# Substitutions in a minibinder against a Corynebacterium Abi family protein

The target was an Abi family protein from Corynebacterium argentoratense, possibly a single domain of it.

Target sequence: MKRASSLEEQLSNLVQRGMVVDEPSDRRWLNNVSYYRLSGYWYGYRVLPPDTDPKNPQRLDSFVSGTSFSDVVALYEFDRKLRTLVHDALERIEVALRARVGELLLSKGKDTILKIH

Starting binder: MEEVFRSLSPKSQRMFKMLVYAAKYLKENGVSKEDAREIMEEALEVVYEYVEESQHEKIKKLADKAFDDIFDN

Every structure and binding outcome described here came from prediction, and none was measured.

## The binder's second helix

In the first round, Y25L left the binder no more or less sticky toward the target in the prediction. The tyrosine had rested on the target's V86 and L90, whereas leucine only grazed V86, and the binder's L26 also left L90. Those hydrophobic contacts seemed dispensable, and the starting design remained the running best.

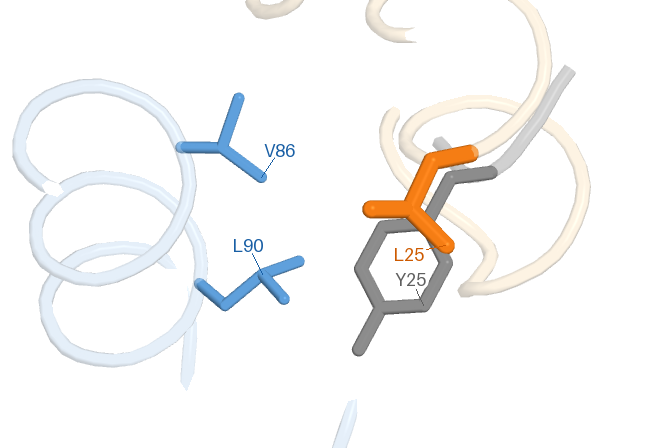
Y25L beside the target's V86 and L90, with the old side chain gray, the new one orange and target residues blue. Only one of the repeated predictions is pictured each time, with dashes for its possible hydrogen bonds; the text counts only contacts that most of the models share.

With M15F, the predicted grip on the target loosened. Phenylalanine met the same target residues as methionine, A74, L75 and F78, but the binder's L19 lost the target's F78 and its L26 lost L90. The stiff, bulkier ring may have kept its neighbors from settling.

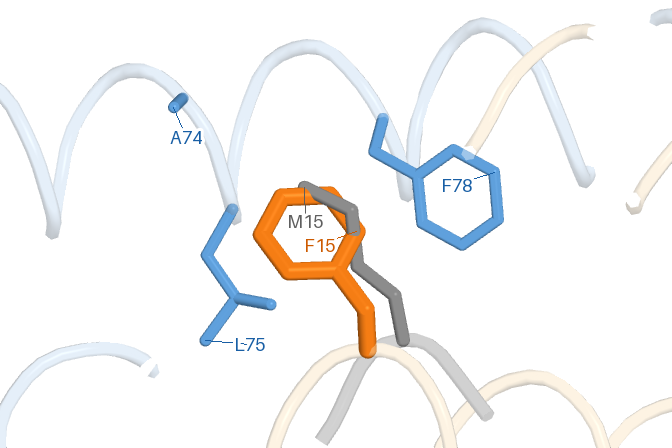
M15F with the target's A74, L75 and F78.

Predicted binding by the R14N variant surpassed that of the running best, and it was carried forward. Arginine had touched the target's L75; asparagine kept that contact and added G44. A short side chain may have fitted better against the exposed backbone of glycine. The gain came even though the binder's K11 stopped packing against the target's D71 and its K17 drew near the like-charged R59.

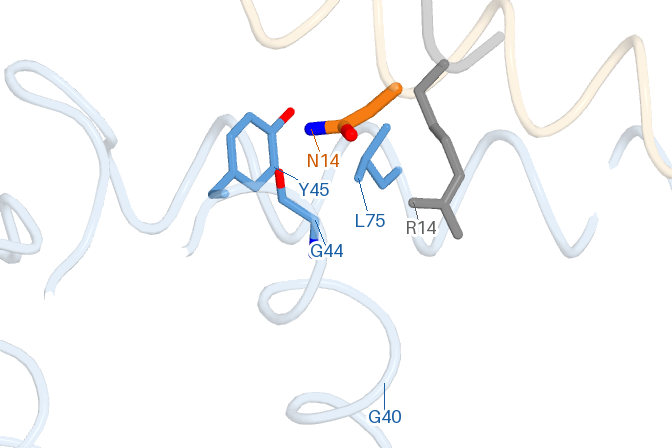
R14N with the target's G40, G44, Y45 and L75.

## Both sides of the target's F78

With Y50S present, the binder's hold was expected to loosen. On the binder's third helix, tyrosine had lain against the target's A74 and hydrogen-bonded to K81. Serine scarcely reached A74 and lost the bond, so its hydroxyl was apparently no replacement without the ring to carry it outward.

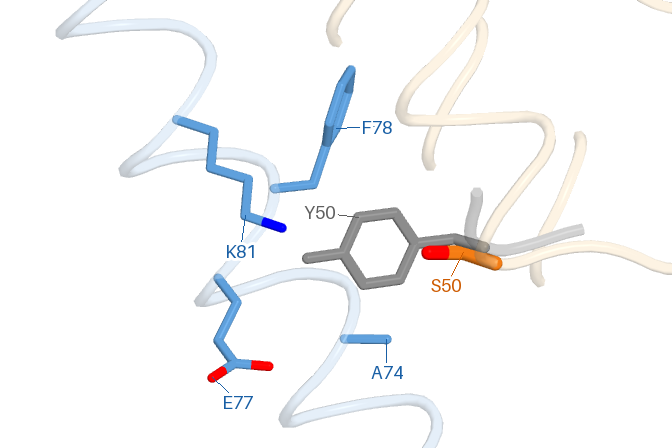
Y50S with the target's A74, E77, F78 and K81.

Making M18Q+Y25F+V46K left computed binding about where it was. Q18 stayed on the target's F78 and hydrogen-bonded to D79, which methionine had simply leaned against. F25 added the target's L90 to V86, while K46 kept F78 and traded K81 for L85. Gains and losses may have canceled, and the running best stood.

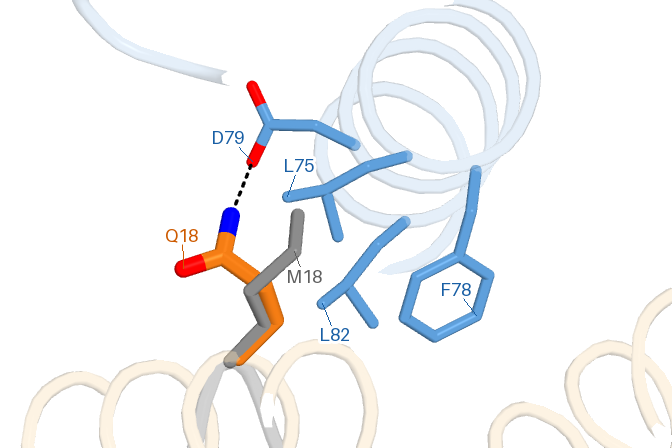
M18Q with the target's L75, F78, D79 and L82.

M15H rendered the binder stickier in the model and became the running best. Histidine kept the target's L75 and F78 but gave up A74, and the binder's M18 picked up the target's Y41. Being smaller and more polar than phenylalanine, this ring may have fitted without crowding the site.

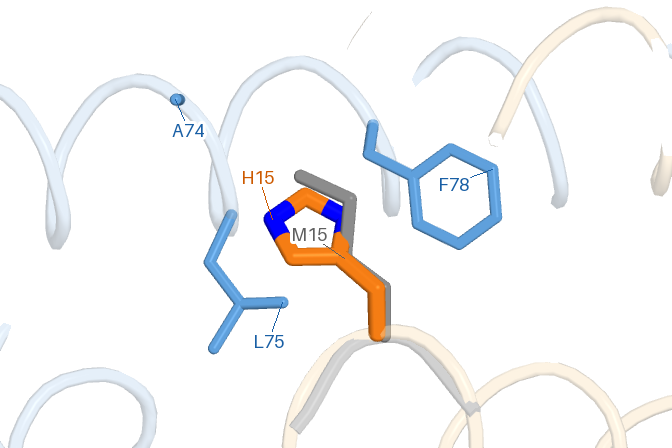
M15H with the target's A74, L75 and F78.

The predicted grip of the H15W variant loosened sharply. Tryptophan reached the target's A74 as well as L75 and F78, but the binder shifted. Its A22 found the target's F78 and its Y25 found L82 and R83, while its P10, N14 and I39 came away from Y45, L75 and A89, respectively. Together with M15F, this suggested a size limit at position 15.

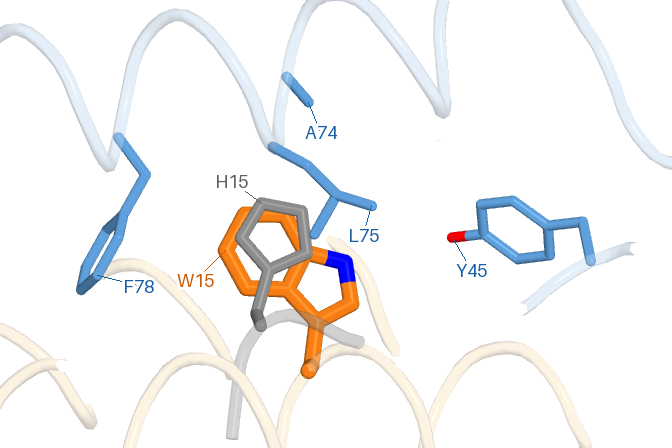
H15W with the target's Y45, A74, L75 and F78.

Computed binding by K11R+M18L+A22T exceeded that of the running best, and all three substitutions were kept. R11 preserved lysine's salt bridge to the target's D71, L18 held L75, F78 and D79 while releasing Y41, and T22 sat on L82 as alanine had. The binder's H15, V46 and Y50 gained contact with the target's A74, K81 and E77, respectively. The two helices may have seated more snugly, though no single substitution could be credited.

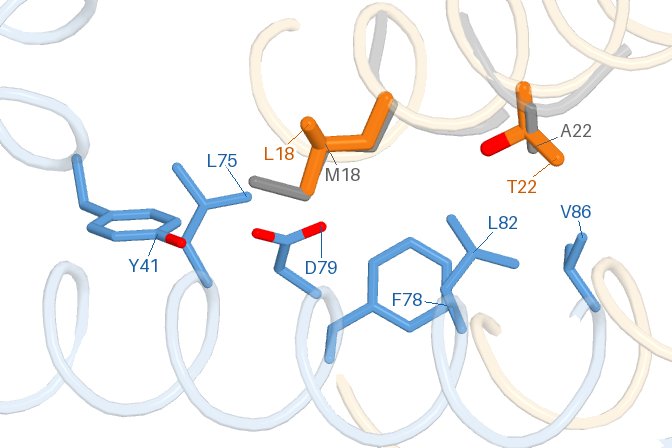
M18L+A22T with the target's Y41, L75, F78, D79, L82 and V86.

## Along the target helix from L85 to I93

With Y25E in place, the binder's hold was predicted to stay much the same. Tyrosine had touched the target's V86, and glutamate made no lasting contact. As with Y25L, position 25 appeared to contribute little, and the running best was retained.

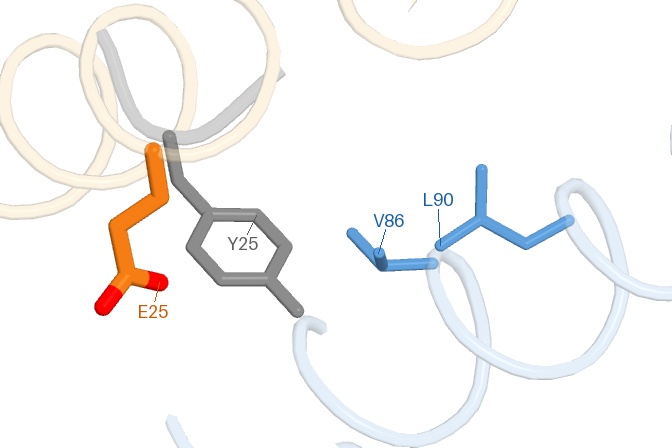
Y25E with the target's V86 and L90.

Introducing K17G+D35S+I39Y also left predicted binding essentially untouched. G17 removed the positive charge near the target's R59, and S35 let go of I93. Where isoleucine had met only the target's A89, Y39 also lay on L85 and D88 and hydrogen-bonded to D88 and R92. The binder's R11, L26 and N29 added contacts, while its T22 left the target's L82. This broader footprint brought no evident benefit and was not kept.

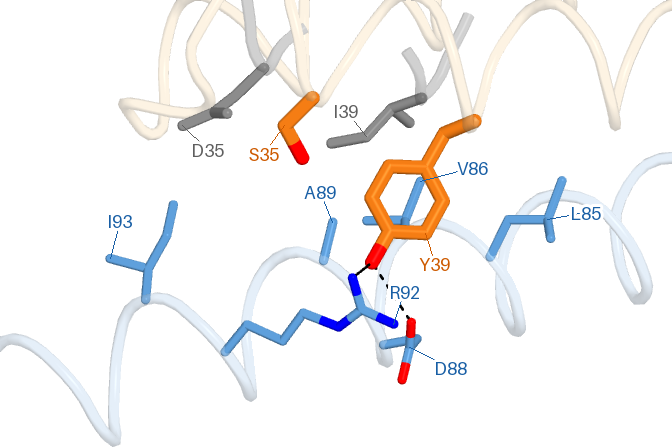
I39Y+D35S with the target's L85, V86, D88, A89, R92 and I93.

E42Y made the modeled binder neither more nor less sticky. Tyrosine rested on the target's L85 just as glutamate had, and the binder's T22 lost L82. The carbon portion of either side chain seemed adequate for covering that leucine.

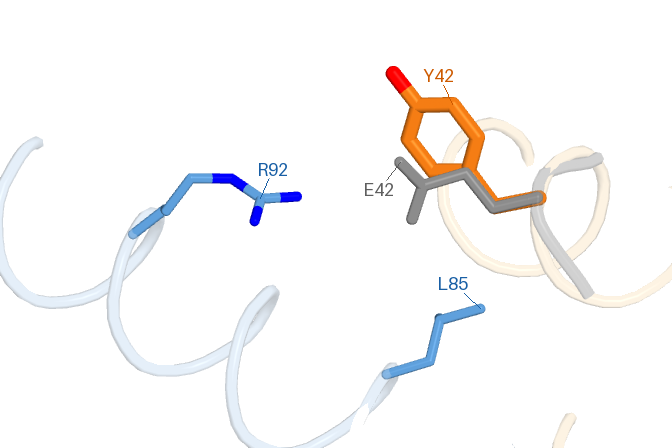
E42Y with the target's L85 and R92.

The computed grip of the I39V variant neither tightened nor loosened. The shorter side chain exchanged the target's A89 for L85. The binder's L26 and V31 gained the target's V86 and I93, while T22 again left L82. Contacts in this region seemed able to rearrange at little cost, and neither E42Y nor I39V was carried forward.

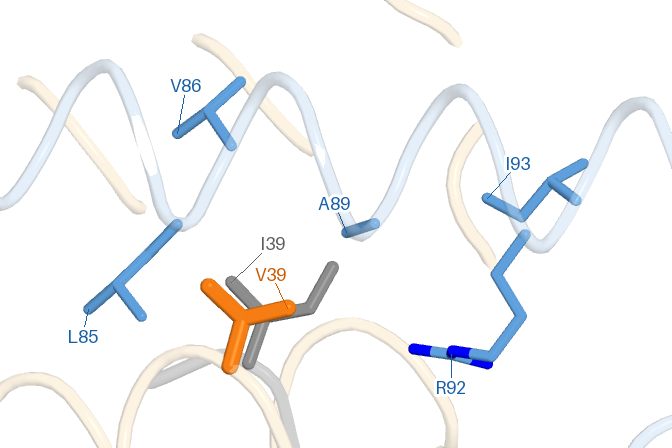
I39V with the target's L85, V86, A89, R92 and I93.

## Around the target's R59 and the binder's position 50

Predicted binding by the K17R variant resembled that of the running best, which stayed in place. Arginine, like lysine, put a positive charge near the target's R59, so any repulsion presumably persisted.

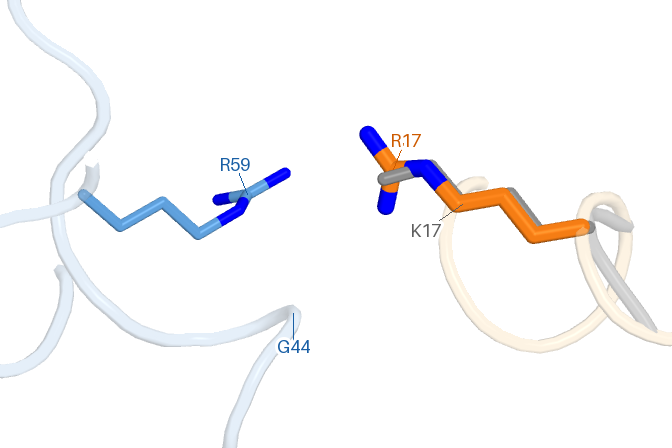
K17R with the target's G44 and R59.

With R11H+A43L+Y50E present, the binder's hold was expected to weaken. H11 gave up the salt bridge to the target's D71, though it still touched that residue and hydrogen-bonded to Y45. L43 packed against the target's L82 and L85, which alanine had only brushed. E50 grazed A74 and F78, where tyrosine had covered both, along with E77 and K81, and had hydrogen-bonded to K81.

The binder's N14 also lost a hydrogen bond to the backbone of the target's G44, and its H15 and L19 left A74 and F78. Given Y50S, removing the tyrosine was a plausible cause, but this round could not isolate it.

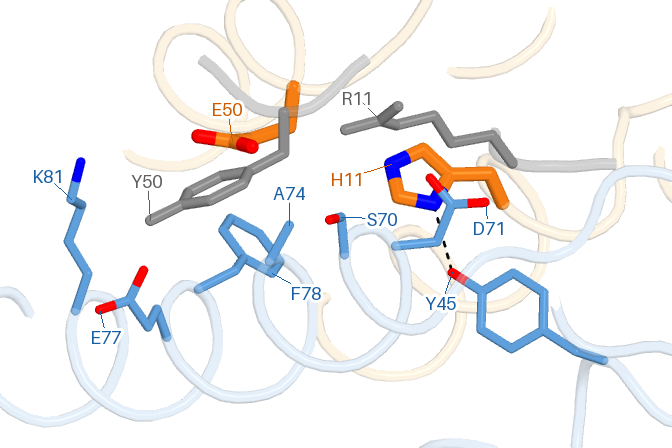
Y50E+R11H with the target's Y45, S70, D71, A74, E77, F78 and K81.

Making L18D+I39N+Y50F severely compromised predicted binding. No reliable bound arrangement emerged, so there were no new contacts to read. Aspartate replaced a leucine that had lain on the target's L75, F78 and D79, and could have put a buried charge beside another acid. Asparagine made the position facing A89 polar, and phenylalanine lacked the hydroxyl presumably used to bond with K81. Any of these might have contributed.

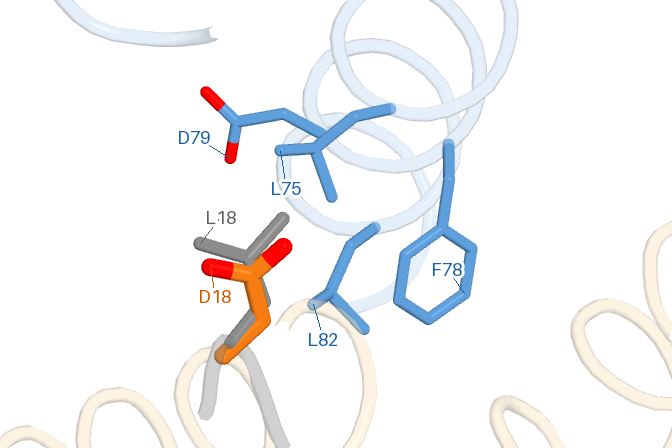
L18D, with the variant laid onto the earlier design's pose, beside the target's L75, F78, D79 and L82.

Y50K rendered the binder less sticky in the prediction. Lysine formed a salt bridge with the target's E77 but lost tyrosine's packing on A74, F78 and K81 and its hydrogen bond to K81. The binder's H15 also left A74. One charge pair apparently could not replace the broad aromatic contact.

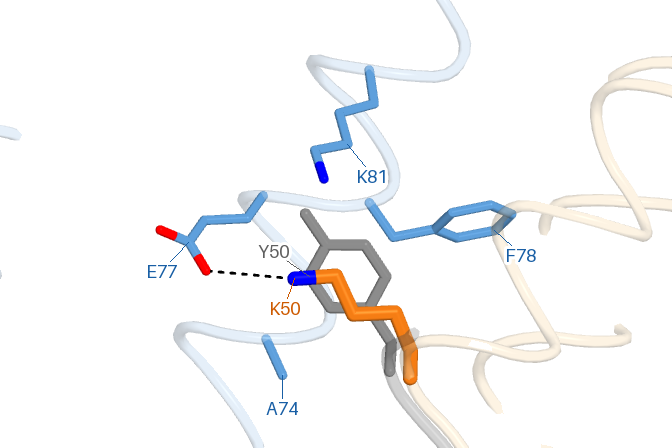
Y50K with the target's A74, E77, F78 and K81.

## The interface as a whole

The best design overall carried K11R+R14N+M15H+M18L+A22T. It was predicted to bind far better than the starting design, with a confidently modeled interface.

Its sequence: MEEVFRSLSPRSQNHFKLLVYTAKYLKENGVSKEDAREIMEEALEVVYEYVEESQHEKIKKLADKAFDDIFDN

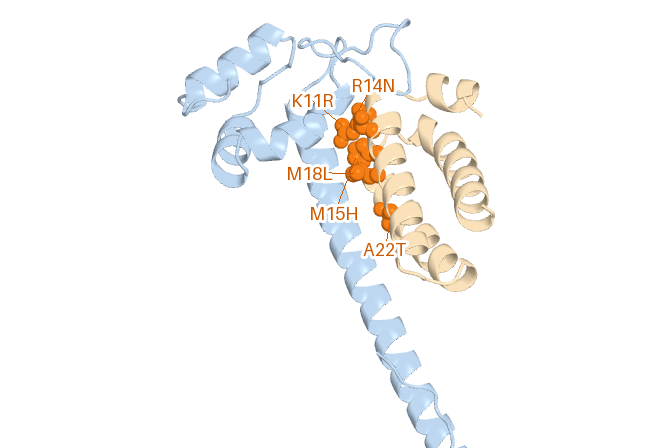
The whole final complex, with the target pale blue, the binder pale orange and side chains that differ from the start as orange spheres.

The predictions favored a binder that enclosed the target's F78 from two helices, using H15, L18 and L19 on one and V46, V47 and Y50 on the other. Position 15 did best with a compact histidine, and position 50 with a tyrosine spanning the target's A74 to K81. At position 14 they favored a short polar asparagine, which in the best design hydrogen-bonded to the backbone of the target's G44.

The binder's R11 and E49 paired with the target's D71 and K81, and its T22 rested on L82, though none of these was tested alone. Binder positions 25, 39 and 42 tolerated the single substitutions tried, and added contacts toward the target's L85 to I93 brought no predicted gain.

The predictions argued against phenylalanine or tryptophan at position 15, against small or charged replacements for Y50 and, less certainly, against an acid at position 18 beside the target's D79.